Minibinder design against Immunity protein 35

The starting design was a 77-residue minibinder that sat with its second and third helices against Immunity protein 35 from Streptomyces, possibly just one domain of that protein. Nothing was tested at the bench; all structures and effects on binding were computed.

Target sequence: MPPDTPTPPTTPEQALAIVRSRYAQPRLPDGTPAPLHVHEFDIGYLVYATLPPIADASGRPRPAAPGGSKVIVAKDTGETVAVPNYPVETAIALYRRQARQ

Starting design: MSPELERRARRVFREVRERALDIYERAGRTIPHHKIVQYALSEARYELARRGLRVSPGDLERLENEFAMDLLRRMAQ

The predicted pose of the binder on its target:
């Protein structure tokens, strides 16, 4: 019985548990774990952290600052895909294109 | 959102898009797309705030998604 075979999630909480078991949780600048958010859509759950922006002394965002990443958990299989940190609907749209093939 | 606010907010996004594409092209199109998009979204939010353009969270999300998809499409050309 493989210990890493996930049960397909039926709730946001189950999707979150899958992500926490497979991915390191991002950390806030003070070193504490960044809160995770879950956005449910028809075929999956999008899980992500919101990290504070990193800005220079003038308050302008720095281009090299890491923005974090997002993970999609498929509702039918429980499989996870890490995606770049795009806006929610953009990340979902790109996921749908890949899921078609 | 009022038509005037929307026009001004969309102008900010267009100006930022031009800068982001210029950076991407001048780097020989070597910068990963998600870094360009993330930079551009951050710049757009900063510029909206600097100009006092108060866009509701829902309207901002809509504009940012449209902007990100358009920018990705242009970088892929």
């Amino acid at each position: 019985m493989p210990p890493d075979t996930p049960t397909p999630p039926t709730t946001p909480e189950q999707a979150l548990a899958i992500v926490r078991s497979r991915y390191a949780q991002p950390r806030l600048p003070d070193g504490t774990p960044a809160p995770l958010h879950v956005h449910e859509f028809d075929i999956g759950y999008l899980v992500y952290a919101t990290l504070p922006p990193i800005a220079d002394a003038s308050g302008r965002p720095r281009p090299a600052a890491p923005g974090g990443s997002k993970v999609i958990v498929a509702k039918d299989t429980g499989e996870t895909v890490a995606v770049p940190n795009y806006p929610v609907e953009t990340a979902i749209a790109l996921y749908r294109r890949q899921a078609r093939q | 959102m009022s038509p005037e606010l929307e026009r001004r907010a969309r102008r900010v996004f267009r100006e930022v898009r031009e800068r982001a594409l210029d950076i991407y092209e001048r780097a020989g199109r070597t910068i990963p797309h998600h870094k360009i998009v993330q930079y551009a979204l951050s710049e757009a939010r900063y510029e909206l705030a600097r100009r006092g353009l108060r866009v509701s969270p829902g309207d901002l999300e809509r504009l940012e998604n449209e902007f990100a998809m358009d920018l990705l499409r242009r970088m892929a050309q």

On binder helix 2, H34, V37 and L41 rested on the target's P84, Y86 and P87. Further along, Y46 lay against target R60 and P61, and E43 formed a salt bridge with that arginine. On helix 3, N65 hydrogen-bonded to target E89 and T90, while A68, M69 and L72 covered the target's Y86, P87 and T90. Every swap below was made in the binder, starting from the parent, meaning the best design up to that step.

1. Owing to D22R/Q38V/S42A/M75L, the predicted complex strengthened, and this variant became the parent. A42 settled against target P61, which serine had only brushed. V38 kept the glutamine's light touch on target N85 and extended it to Y86. Positions 22 and 75 made no lasting contact before or after. Small nonpolar side chains plausibly suited the proline and tyrosine rings, though no swap could be credited alone.

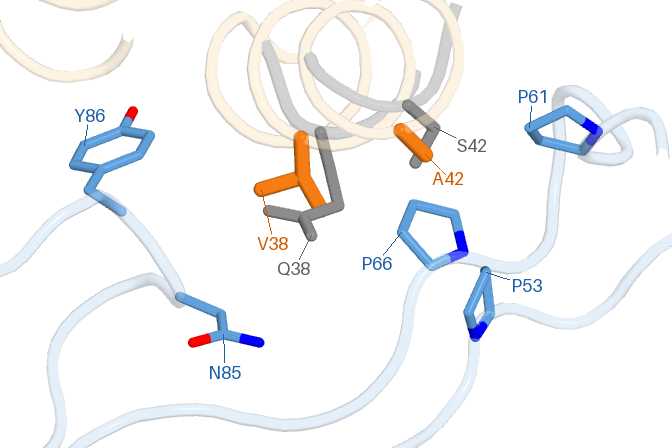
Q38V and S42A near target P53, P61, P66, N85 and Y86, with old side chains in gray, new ones in orange and target residues in blue. Only one of the repeated predictions is pictured each time, with dashes for its possible hydrogen bonds; the text follows the consensus of the predictions, so the two can differ.

2. The V38M/A42S/E43A/A68V variant was dropped, being predicted to bind far worse. M38 leaned on target N85 but left Y86, and S42 still met target P61. A43 lost the glutamate's faint contact with target R60. V68 added target Y86 to the P87 and T90 that alanine had covered. Crowding by the larger side chains was possible, but the contacts did not explain so large a loss.

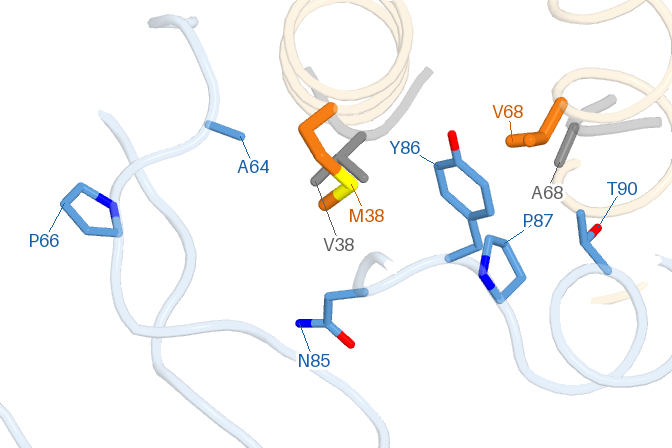
A68V and V38M beside target P66, N85, Y86, P87 and T90.

3. The thing to know about H34W/E43L/Y46S/N65I is that it greatly weakened the predicted interaction, leaving no reliable binding arrangement. Isoleucine could not supply the side-chain hydrogen bonds that N65 had made with target E89 and T90. Serine removed the ring that Y46 had laid over target G59, R60 and P61. Either loss might have been decisive.

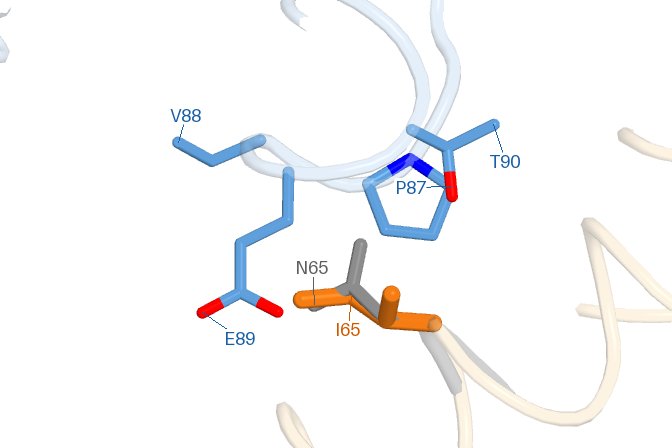
N65I laid onto the parent's pose, near target P87, V88, E89 and T90.

4. The binder with H34W/Y39F/Y46D/M69T fell far short of the parent in the prediction and could not be placed with confidence. In the parent, Y39 lay along target P61, R62 and P63, and M69 covered target T90. The swaps removed the Y39 hydroxyl, shortened position 69, enlarged position 34 and traded the Y46 ring for a charge, leaving the cause unresolved.

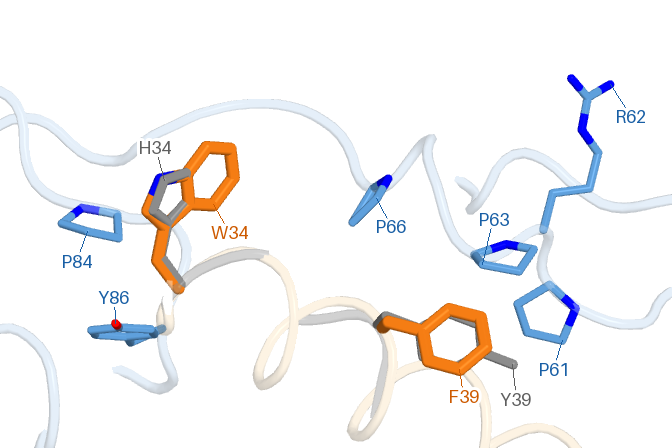
H34W and Y39F laid onto the parent's pose, near target P61, R62, P63, P84 and Y86.

5. With the parent as the baseline, L72M lowered predicted affinity. Methionine still met target Y86. Elsewhere, binder I23 and E43 gained contact with target P63 and R60 respectively, but binder A68 lost target T90, and binder E61 came close to the like-charged target E89. Branched leucine may have held helix 3 in a better position than flexible methionine did.

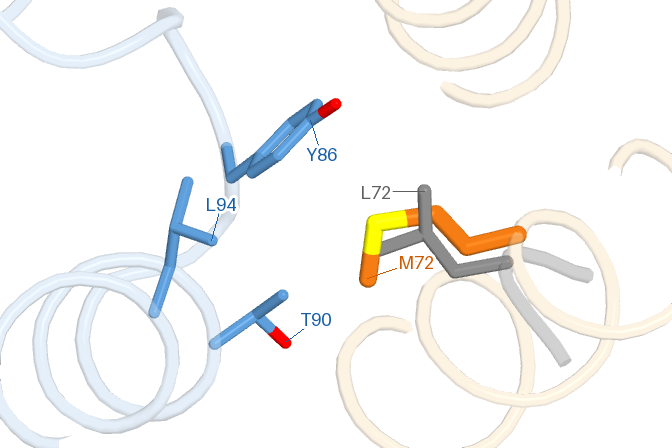
L72M beside target Y86, T90 and L94.

6. Owing to H34I/Y39F/Y46E/M69Y, the modelled complex weakened sharply and had no dependable geometry. The Y46 ring again gave way to an acid, and the nearby target R60 evidently did not rescue the combination. A rigid tyrosine in place of M69 may also have fitted poorly over target T90.

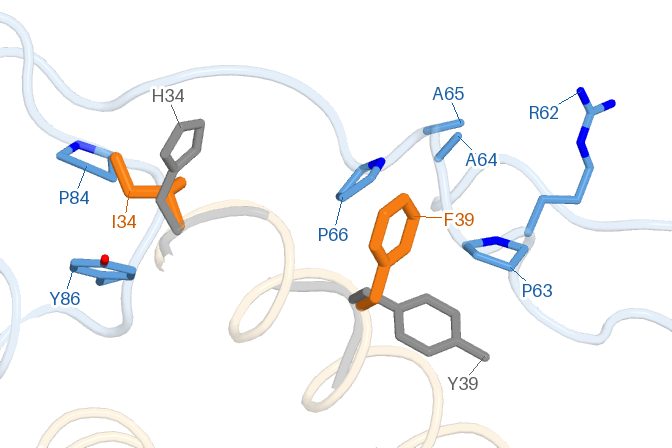
H34I and Y39F laid onto the parent's pose, near target R62, P63, P66, P84 and Y86.

7. The V38I/L41Y/Y46N/E64R variant was discarded, with far worse predicted binding and no trustworthy placement. L41 had rested on target P87, where tyrosine may have been too bulky, and N46 offered little to replace the aromatic ring. V38 and E64 had only grazed the target, and the effects of swapping them could not be separated from the rest.

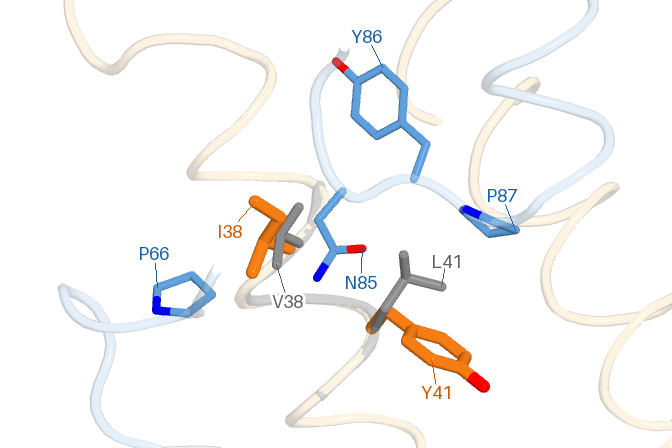
V38I and L41Y laid onto the parent's pose, near target P66, N85, Y86 and P87.

8. What mattered about Y39W/E64I/A68Y/M69Y was that it severely weakened the predicted interaction, and the model found no convincing way to seat the binder. Large rings arrived at positions 39, 68 and 69 together. Since a mere methyl group at 68 had already reached target P87 and T90, overcrowding was a reasonable guess.

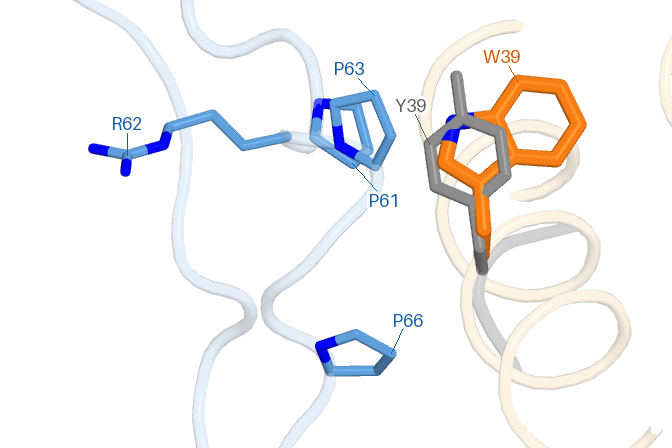
Y39W laid onto the parent's pose, near target P61, R62, P63 and P66.

9. The binder with E43I was predicted to outbind the parent and replaced it. The starting design's salt bridge had already faded in the parent, where E43 only skimmed target R60 and P61. Isoleucine made firm contact with P61, suggesting that covering the proline was worth more than a loosely placed charge. Alanine and leucine had been tried here only alongside other swaps, so they offered no clean comparison.

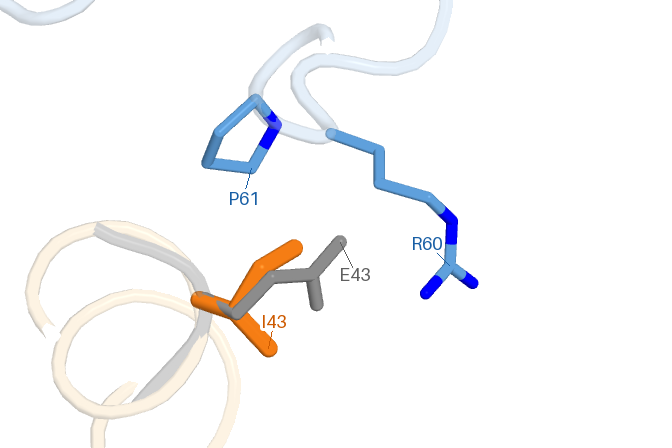
E43I beside target R60 and P61.

10. Measured against the parent, H34S/R45E/E64R raised predicted affinity, and all three swaps were carried forward. S34 met target P84 and Y86 as histidine had, R64 lay against target P87 as glutamate had, and position 45 stayed off the interface. The contacts therefore left the gain unexplained. Removing an acid from the neighbourhood of target E89 may have helped, but this was not isolated.

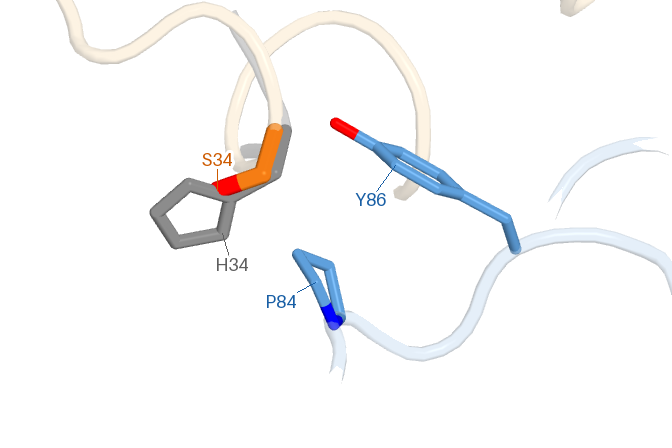
H34S beside target P84 and Y86.

11. Owing to V38I/E61A/N65Q, the predicted complex became far weaker, with no credible binding arrangement. In the parent, V38 nestled against target P66, N85 and Y86, and binder E61 hydrogen-bonded to the backbone of target V88. Alanine could not make that side-chain bond. Glutamine kept the amide of N65, but its extra carbon may have carried it past target E89 and T90.

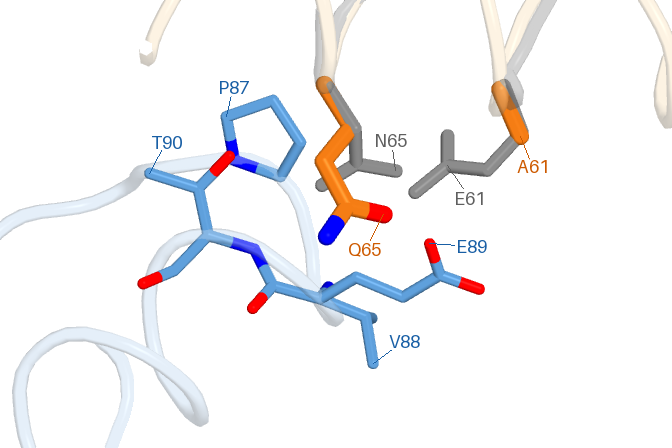
N65Q and E61A laid onto the parent's pose, near target P87, V88, E89 and T90.

12. The K35P variant brought no clear predicted gain or loss, and the parent was kept. Lysine had only brushed target P63 and proline made no lasting contact, while binder N65 picked up target P87. Position 35 seemed peripheral, and proline was perhaps tolerated because it sat near the start of helix 2.

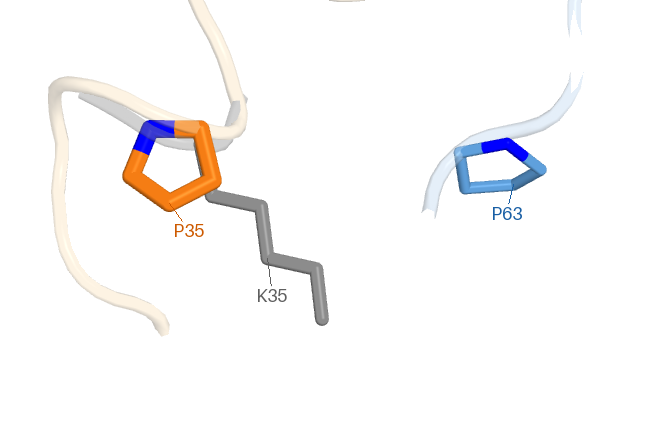
K35P near target P63.

13. The main point about R64K/N65S/A68V is that it weakened the predicted interaction by a wide margin. K64 still met target P87, and V68 again reached target Y86. S65, however, lost the asparagine's hydrogen bonds and only grazed target P87, E89 and T90. Serine was probably too short, although A68V had also appeared in the large loss at step 2 and may have contributed.

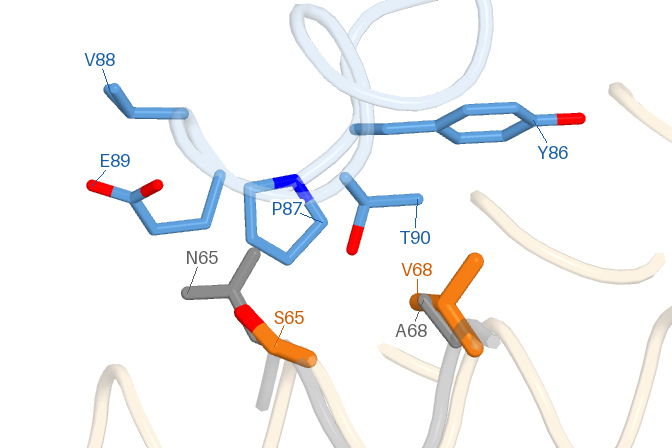
N65S and A68V beside target Y86, P87, V88, E89 and T90.

14. The binder with S34D/Y39I/E61D was predicted to underperform the parent badly. D34 kept contact with target P84 and Y86, though it placed a charge against their rings. I39 retained only a slight touch on target P63, giving up P61 and R62. The shorter D61 no longer bonded to target V88, and binder I43 lost target R60. Both target patches thus lost contacts, which probably explained the decline.

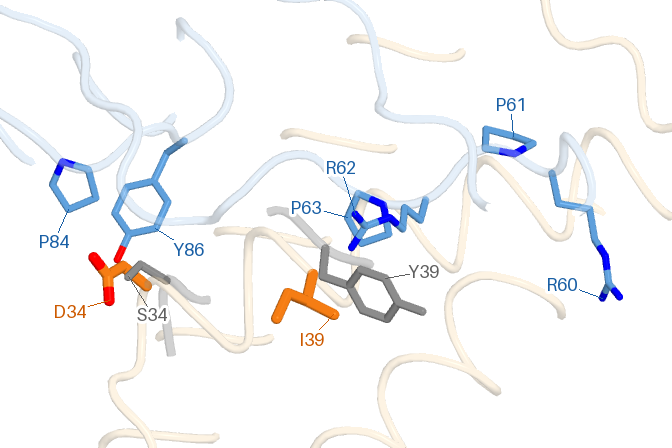
S34D and Y39I near target R60, P61, R62, P63, P84 and Y86.

15. Relative to the parent, L41M cut predicted affinity steeply, and the binder could no longer be positioned reliably. Leucine had sat against target P87. Methionine is similarly hydrophobic and close in size, so the result suggested that leucine's branched shape mattered, either at the proline or within the binder's own fold.

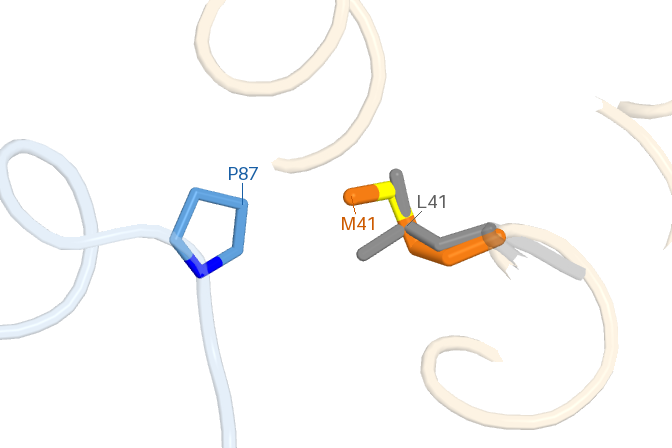
L41M laid onto the parent's pose, near target P87.

16. Owing to E61A alone, the modelled complex weakened drastically and lost any well-defined arrangement. The swap removed the carboxylate that had bonded to the backbone of target V88. Together with the lost bond of aspartate at step 14, this suggested a need for both glutamate's chemistry and its reach. This swap could also have accounted for step 11 by itself.

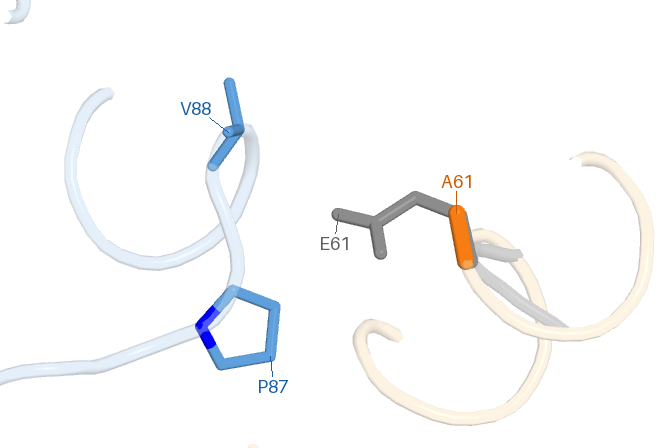
E61A laid onto the parent's pose, near target P87 and V88.

17. The V37G/L41Y/M69T variant was set aside, predicted to bind far worse and lacking a dependable placement. Glycine removed the side chain that had met target Y86 and may have loosened helix 2. Threonine offered less reach toward target T90, and tyrosine replaced the leucine that had already proved sensitive.

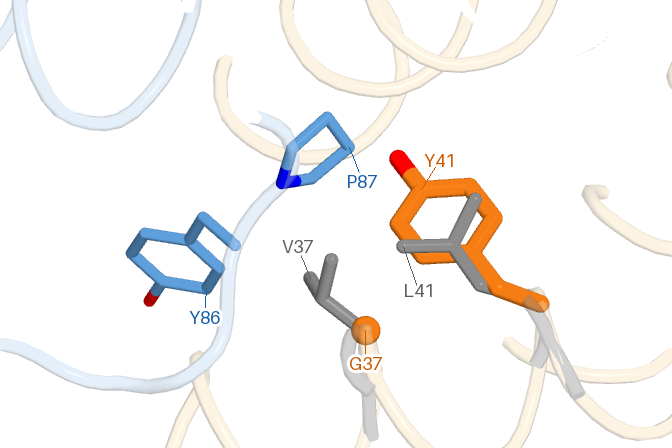
L41Y and V37G laid onto the parent's pose, near target Y86 and P87.

18. The thing to know about V37A/Y39F/Y46W/E61A is that it greatly weakened the predicted interaction and left the binder's position uncertain. It trimmed the side chain facing target Y86 and altered both tyrosines along the target's G59–P63 loop. Because E61A alone had done as much harm, the step said little about those other swaps.

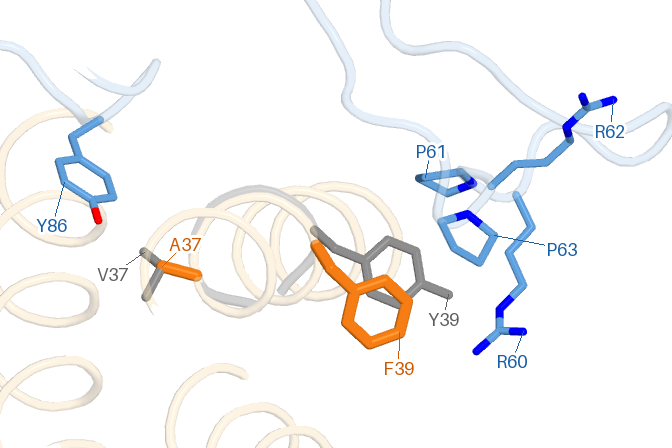
Y39F and V37A laid onto the parent's pose, near target R60, P61, R62, P63 and Y86.

The best design came from step 10 and carried D22R/H34S/Q38V/S42A/E43I/R45E/E64R/M75L. It was predicted to bind far better than the start, with a confidently modelled interface.

Final design: MSPELERRARRVFREVRERALRIYERAGRTIPHSKIVVYALAIAEYELARRGLRVSPGDLERLRNEFAMDLLRRLAQ

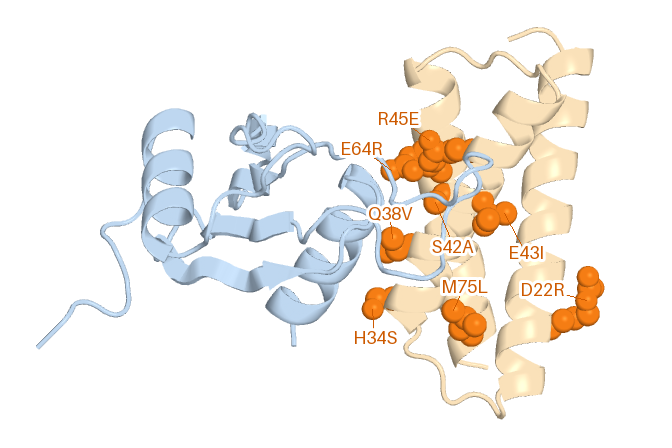
The whole final complex, with the target in pale blue, the binder in pale orange and side chains that differ from the start as orange spheres.

The predictions favored a binder that covered two proline-rich patches of the target. Along target G59–P63, they favored tyrosines at binder positions 39 and 46, with nonpolar A42 and I43 against P61. Only the isoleucine was supported by a single swap; every replacement of either tyrosine fared badly, but always in company.

Along target P84–T90, they favored branched leucines at binder position 41 against P87 and 72 against Y86, and methionine was worse at both. Compact S34, V37, V38 and A68, with the longer R64 and M69, completed that surface, on less direct evidence. The polar anchors were binder E61, bonded to the backbone of target V88, and binder N65, bonded to target E89 and T90.

The clearest things to avoid, by these predictions, were shortening E61 and replacing L41. Grouped swaps also argued against changing N65, removing either tyrosine ring or enlarging A68. A salt bridge to target R60 was dispensable, and binder position 35 tolerated even proline.